An antibody Fv against the ribonuclease P protein of Mesoplasma florum

The starting design was an antibody Fv that lay across helices and strands of its target, the protein component of ribonuclease P from Mesoplasma florum. All structures and binding effects described here were predicted by computation, and none is an experimental finding.

Target sequence: MKNKKIIKKNFEFQEIISKQEFHRNSAFVIYYSKNDKGYFRYGISVGKKLGNAVTRNKIKRQIRMMIQDQIKILPEFSYDIVIIARNRMMQNSFDQNQKELNKLVVRFLK

Starting design: VH: QVQLVQSGAEVKKPGASVKVSCKAFGYTFIDYVLHWVRQAPGQGLEWVGWIVPYSGRTNYAQKFQGRVTMTRDTSISTAYMELSRLRSDDTAVYYCARLATPYPEDSIWGQGTMVTVSS VL: DIQMTQSPSSVSASVGDRVTIACRASESIDSFLNWYQQRPGKAPQLLIYAATSLYSGVPSRFSGSGSGTDFTLTINSLQPEDFATYYCQQFYTKNHTFGGGTKLEIK

The predicted pose of the binder on its target:
Amino acid sequence: MKNKKIIKKNFEFQEIISKQEFHRNSAFVIYYSKNDKGYFRYGISVGKKLGNAVTRNKIKRQIRMMIQDQIKILPEFSYDIVIIARNRMMQNSFDQNQKELNKLVVRFLK
Amino acid sequence: QVQLVQSGAEVKKPGASVKVSCKAFGYTFIDYVLHWVRQAPGQGLEWVGWIVPYSGRTNYAQKFQGRVTMTRDTSISTAYMELSRLRSDDTAVYYCARLATPYPEDSIWGQGTMVTVSS
Amino acid sequence: DIQMTQSPSSVSASVGDRVTIACRASESIDSFLNWYQQRPGKAPQLLIYAATSLYSGVPSRFSGSGSGTDFTLTINSLQPEDFATYYCQQFYTKNHTFGGGTKLEIK
């Protein structure tokens, strides 16, 4: 099932990342670009340095879970973002990583 | 395999223009930013700019603004760099490259194209 | 633009030596730094990405460290094939600036 809020195409990732606008902390980097869609879109990138395909897909699912509640409460949020997982997130609990991700996402609220 | 193949060496006079091509093989051309990096004889690497092949959007180093134009033809998976009003200090090997980023984390370089500018 | 300063500009060393090469950014670039090796007459090749991550196929005698403004490439137990020029490169800004290079020569 396709979710219109999820970015999956490689060239869309490159369009966003190449603009070099981002927020980051020890666990994540969030590249972003304004859109005119009237809603938030996100993509998730987990690099090969973080593990094999099974591990990377597990991390992607976890990050998707972390951001779902934020998507529901972001009115007038017209941004495309790409969430890049960093090595430190592998050493954190799910709750700690969710806290770190939320710190970055709230920057888009104003 | 994955590779970037560049056009052959060029000899130009000051004031002329040069256009170097870079053809991609073995990967989806529009999915990756392509960079141009040059190296004067005996000198270090100097970043010239990049192009996003999907959209054609570009970014150039300040010193090349107004003299460089980067383009591409997606139908033949080829990128181009044109440098105008050539000077003798533009003599260099010009590389096209995918540089490592968080997405993707690998790097591929072309073989280089020597451009010689002499009067 | 962010300036990347490498030191030393050249170093002479013997096979088996430990060599360190420094790279300093004019402002903080987090860990957004790559290291490349360029052998004479060849295109550069990636060694280290994101300051510390060893690229696939690169020997474990290479390592990278640092964050912020100060970065180091270390080669433990230098081998004959390691005589080359080494470049750092930042990807923190739109302009992907290279350092001036460090030429490693055989003593």

Binder residues carry the prefix HC (heavy chain) or LC (light chain), and target residues carry none. Numbering is sequential along each chain.

The first two heavy-chain loops followed a target helix, with HC Y54 against F11, HC V33 against Q14 and HC R57 in a salt bridge with E15. In the third loop, HC Y103 lay against N10, F13 and I17, while HC E105 paired with K49. The light chain covered F22 with LC F32 and LC Y92, and LC D30 bridged R24 and R86.

Mutant 1. Predicted binding after HC Y103H was on par with that of the starting design, which remained the running best. The histidine gave up the tyrosine's contacts with N10, F13, Q14 and I17, instead hydrogen-bonding to S45 and resting against V46 and G47. One set of contacts apparently compensated for the other.

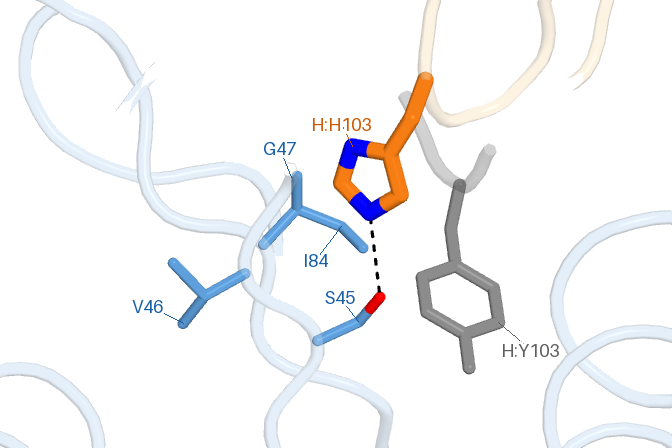
HC Y103H near target S45, V46, G47 and I84, with the old binder laid onto the new pose, the old side chain gray, the new one orange and target residues blue. Only one of the repeated predictions is pictured each time, with dashes for its possible hydrogen bonds; the text goes by what most predictions agree on, which may be fewer bonds.

Mutant 2. With LC F32E and LC K94D, the binder was predicted to grip the target far worse. The phenylalanine had covered F22 and V29, and the lysine had lain along K19 and Q20. The mutant could not be placed reliably. A carboxylate is a poor partner for a nonpolar patch, but either mutation could have been responsible.

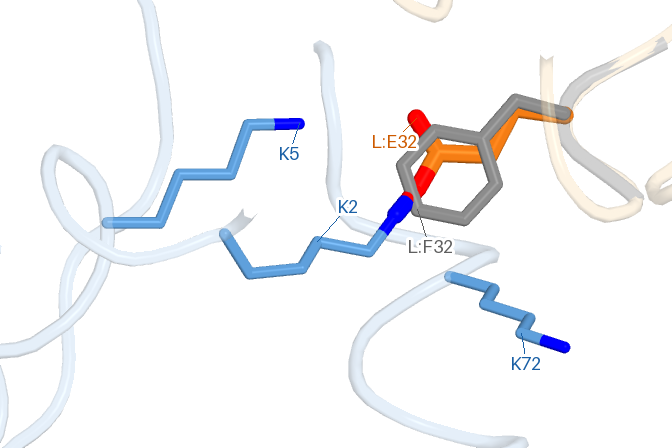
LC F32E, with the old binder superposed on the new pose and target K2, K5 and K72 drawn.

Mutant 3. The binder carrying HC R57K, HC E105M and LC H96F fell far short of the running best in computed binding. No dependable complex emerged. The arginine had bonded to E15 and S18 and the glutamate to K48 and K49, whereas the histidine had only grazed Q20. Methionine cannot form a salt bridge and lysine offers fewer hydrogen bonds than arginine, so weakened polar pairing was a plausible cause.

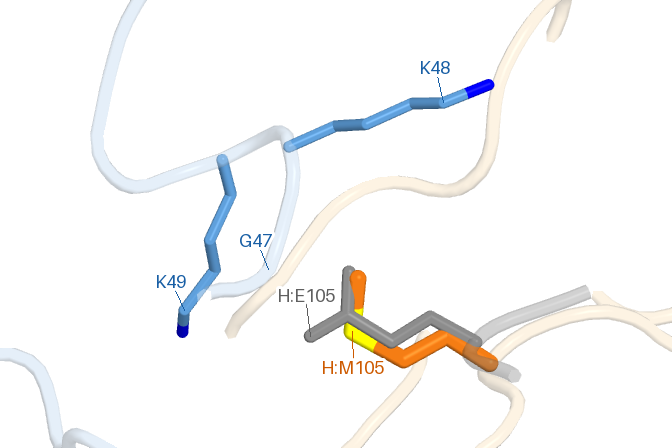
HC E105M beside target G47, K48 and K49.

Mutant 4. Provided HC Y103H, HC P104T and HC E105D were present together, the binder's hold was expected to tighten, and this mutant became the running best. The histidine now hydrogen-bonded to both N10 and S45 while staying against F13 and I17. The threonine, like the proline, hardly met Q14, and the aspartate kept the bond to the K48 backbone but lost the K49 salt bridge. Since histidine alone had made little difference, its new neighbours may have helped the loop to seat it.

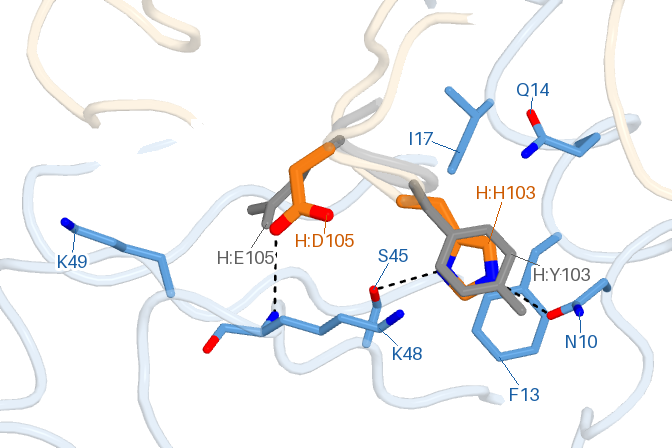
HC Y103H and HC E105D among target N10, F13, Q14, I17, S45, K48 and K49.

Mutant 5. With LC F32W, the modelled binder held the target less firmly. The indole kept V29 and gained a hydrogen bond to Y31, but left F22. In the other chain, HC P102 lost I17 and I84, and HC D105 lost its bond to K48. The larger ring seemed to unsettle more than its new bond repaid.

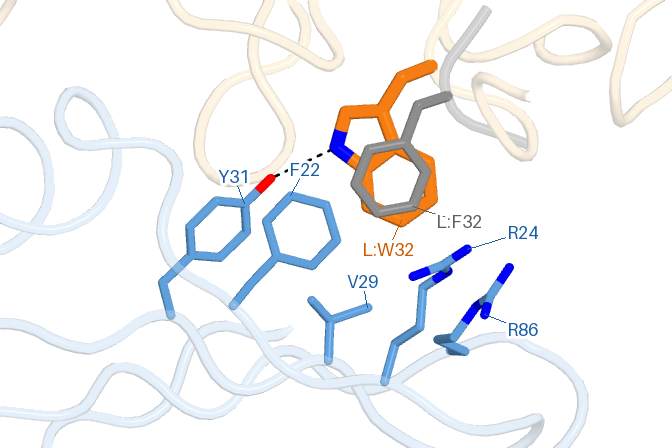
LC F32W with target F22, R24, V29, Y31 and R86.

Mutant 6. Predicted binding after HC I30T and LC T93S was far worse than that of the running best. The isoleucine had rested on F11, and the backbone of LC T93 had bonded to Q20. Less nonpolar cover for F11 may have mattered, but the mutant's pose was uncertain, and the old contacts did not explain so large an effect.

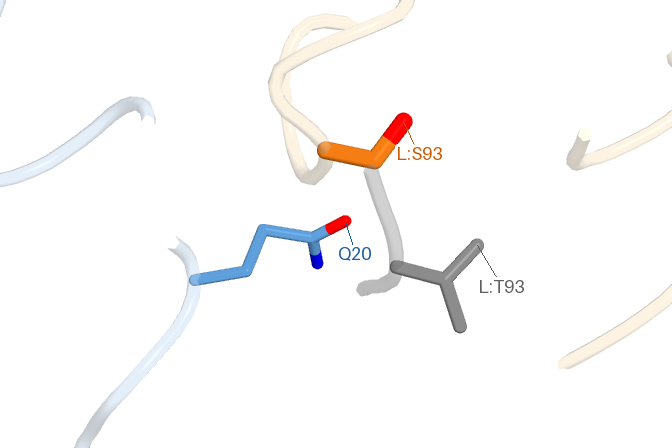
LC T93S beside target Q20.

Mutant 7. With HC V33T, the binder was computed to grip the target about the same, and the mutation was not kept. Threonine, close to valine in shape, replaced packing against Q14 with a hydrogen bond. The glutamine appeared to accept either kind of small neighbour.

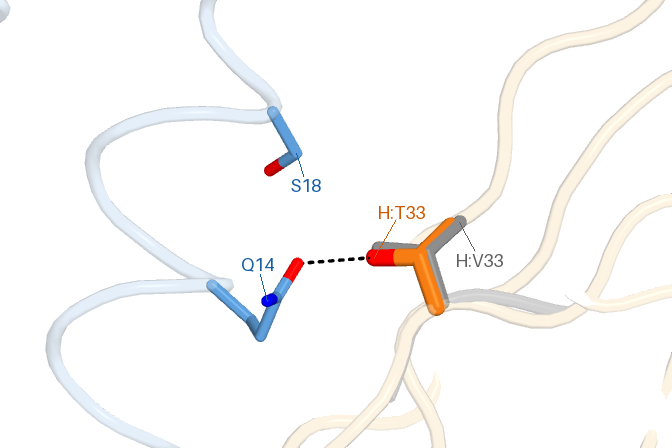
HC V33T with target Q14 and S18.

Mutant 8. The binder carrying LC Y92W underperformed the running best in predicted binding. Tryptophan still lay on F22, but lost both the packing and the hydrogen bond that tyrosine had made with R24. Heavy-chain contacts also shifted. The site probably suited tyrosine because its hydroxyl can accept a hydrogen bond from arginine, which the indole NH cannot.

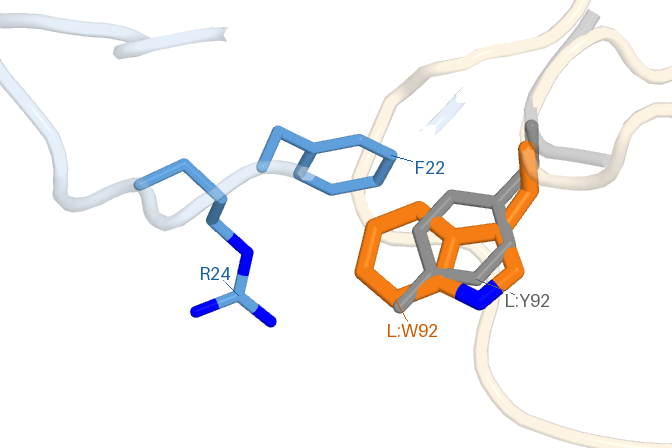
LC Y92W with target F22 and R24.

Mutant 9. Once LC D30Y was present, the binder's hold was expected to loosen greatly. The aspartate had formed salt bridges with R24 and R86, which a neutral ring could not reproduce. No trustworthy pose was obtained, but this single mutation suggested that negative charge between the arginines was an important anchor.

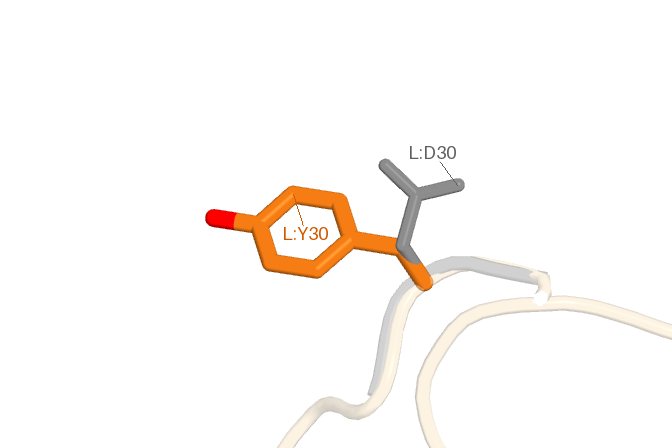
LC D30Y, with the old binder laid onto the new pose and no target residue near enough to draw.

Mutant 10. With HC D31Y, LC F32N and LC H96L, the binder was predicted to hold the target far less firmly. The aspartate had touched N10, the phenylalanine F22 and V29, and the histidine, marginally, Q20. As in mutant 2, removal of the LC F32 ring coincided with an unresolved binding mode, although the accompanying mutations again prevented assigning the cause.

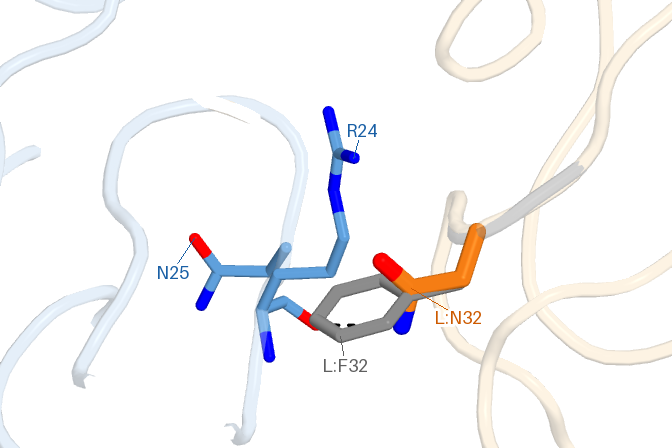
LC F32N, with the old binder superposed on the new pose and target R24 and N25 drawn.

Mutant 11. Computed binding after the framework mutation LC Y49Q was better than that of the running best, and it was carried forward. The tyrosine had leaned on K49, whereas the glutamine made no lasting target contact. However, HC D105 now settled against G47 and K48, and HC T104 hydrogen-bonded to Q14. The benefit was probably indirect, with removal of the ring giving the third heavy-chain loop room to fit.

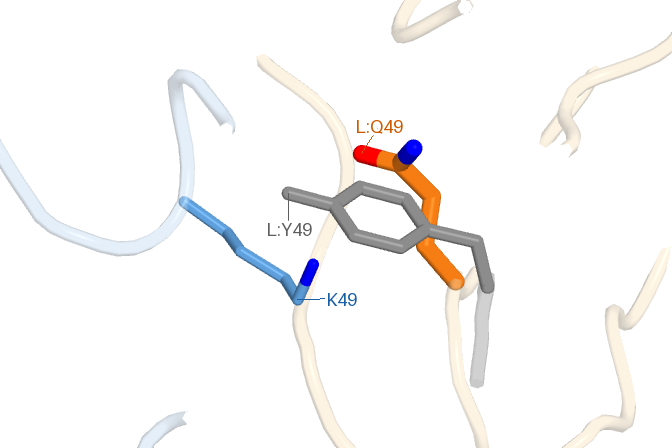
LC Y49Q with target K49.

Mutant 12. With HC Y54M and LC K94W, the modelled binder gripped the target far worse. The mutations removed an aromatic partner of F11 and put a bulky ring where lysine had lain along K19 and Q20. No reliable arrangement was found, and the two effects could not be separated.

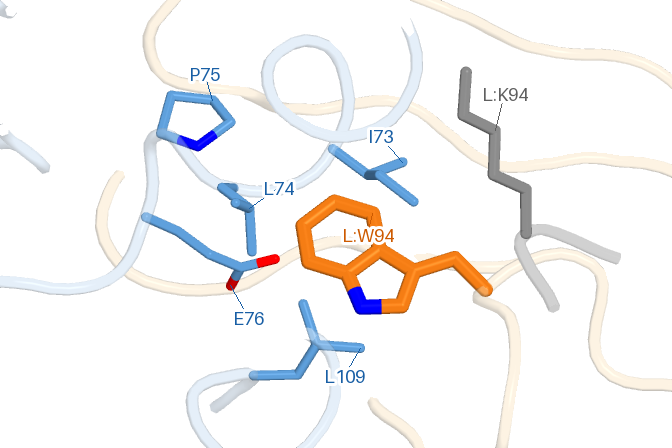
LC K94W, with the old binder laid onto the new pose and target I73, L74, P75, E76 and L109 drawn.

Mutant 13. The binder carrying the reversion HC H103Y was predicted to underperform the running best. Tyrosine bonded to N10 and lay against F13 and I17, but lacked the histidine's hydrogen bond to S45. In this remodelled loop, the smaller ring seemed to be preferred because its two nitrogens could link N10 and S45.

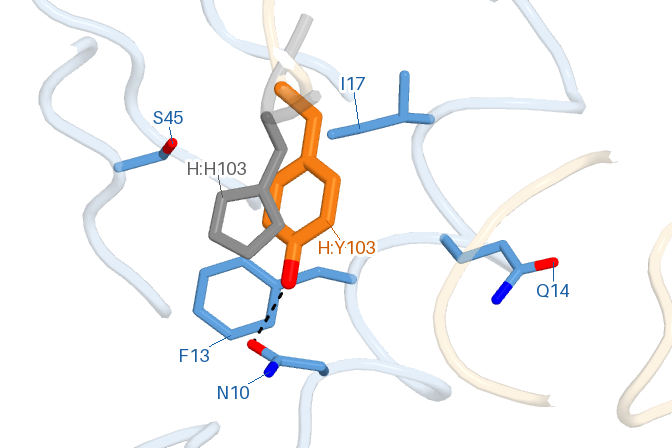
HC H103Y among target N10, F13, Q14, I17 and S45.

Mutant 14. When HC Y54V, HC P102W and LC T93L were present, the binder's hold was expected to stay about the same, and the running best stood. Valine still met F11, and leucine, like threonine, only brushed Q20. Tryptophan kept Y31 and I84, left I17 and reached V29, K49 and R86. This wider coverage may have been offset elsewhere, as HC V33 parted from Q14 and HC V52 from E15.

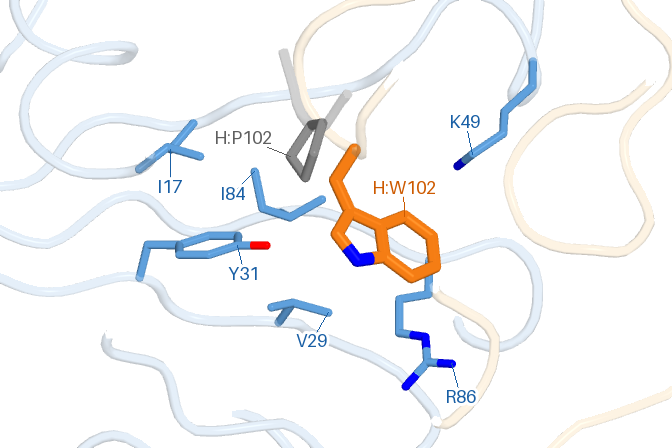
HC P102W with target I17, V29, Y31, K49, I84 and R86.

Mutant 15. With HC P102L and HC D105E, the binder was computed to hold the target slightly more firmly, and both mutations were kept. Leucine retained I84 and exchanged I17 and Y31 for V29. The longer glutamate restored the K49 salt bridge and bonded to the backbones of both K48 and K49. Either the aliphatic fit or the acid's greater reach could have supplied the small gain.

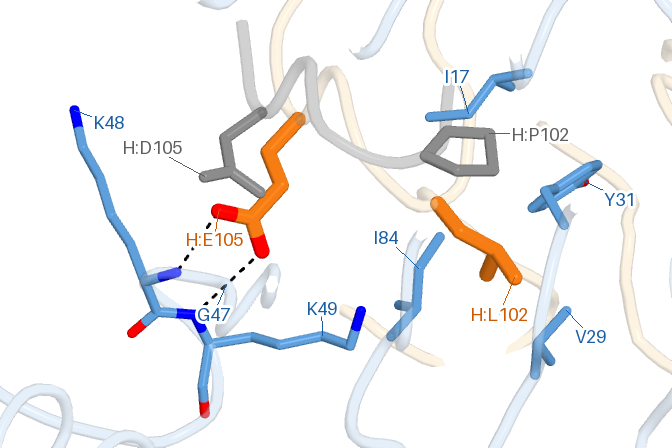
HC D105E and HC P102L with target I17, V29, Y31, G47, K48, K49 and I84.

Mutant 16. Predicted binding after HC V33I, HC T104V and HC E105D was on par with that of the running best, which was retained. Valine lost the hydrogen bond to Q14 and aspartate the bonds to K49, while isoleucine reached S18 as well as Q14. The lost bonds were either worth little or balanced by new contacts, including one from the HC D31 backbone to Q14.

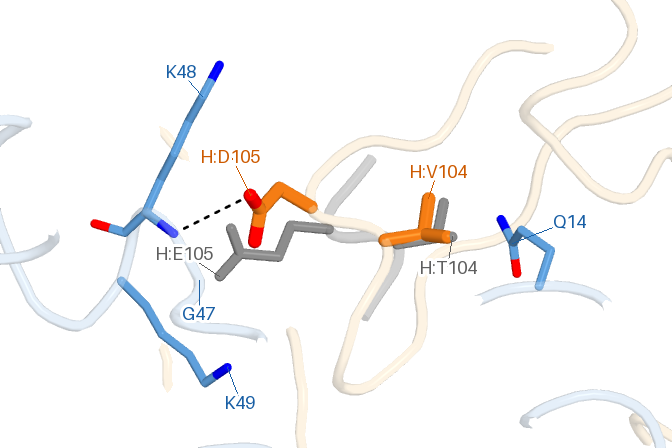
HC E105D and HC T104V with target Q14, G47, K48 and K49.

The best design overall was mutant 15, which was predicted to bind far better than the start. It carried HC P102L, HC Y103H, HC P104T and LC Y49Q, with HC E105 back as it began.

Final design: VH: QVQLVQSGAEVKKPGASVKVSCKAFGYTFIDYVLHWVRQAPGQGLEWVGWIVPYSGRTNYAQKFQGRVTMTRDTSISTAYMELSRLRSDDTAVYYCARLATLHTEDSIWGQGTMVTVSS VL: DIQMTQSPSSVSASVGDRVTIACRASESIDSFLNWYQQRPGKAPQLLIQAATSLYSGVPSRFSGSGSGTDFTLTINSLQPEDFATYYCQQFYTKNHTFGGGTKLEIK

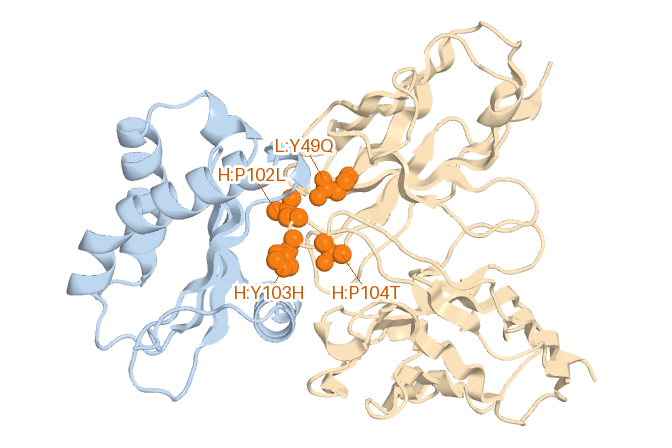
The whole final complex, with the target pale blue, the binder pale orange and the side chains that differ from the start as orange spheres.

The predictions favored acidic side chains facing the target's basic patches: aspartate at LC 30 for R24 and R86, and glutamate or aspartate at HC 105 beside K48 and K49. Around F22 they favored phenylalanine at LC 32 and tyrosine at LC 92, and tryptophan was poorer at both. The third heavy-chain loop did best with a nonpolar residue at HC 102 against I84, histidine at HC 103 linking N10 and S45 with threonine next to it, and glutamine in place of tyrosine at LC 49. HC 33 tolerated polar and nonpolar branched side chains alike.

The clearest thing to avoid was replacing the LC D30 carboxylate with a neutral ring. The predictions also favored leaving HC I30 and HC Y54 on F11, HC R57 on E15 and LC K94 along K19 and Q20. That evidence came only from combined mutations, however, and valine at HC 54 was tolerated in one such combination.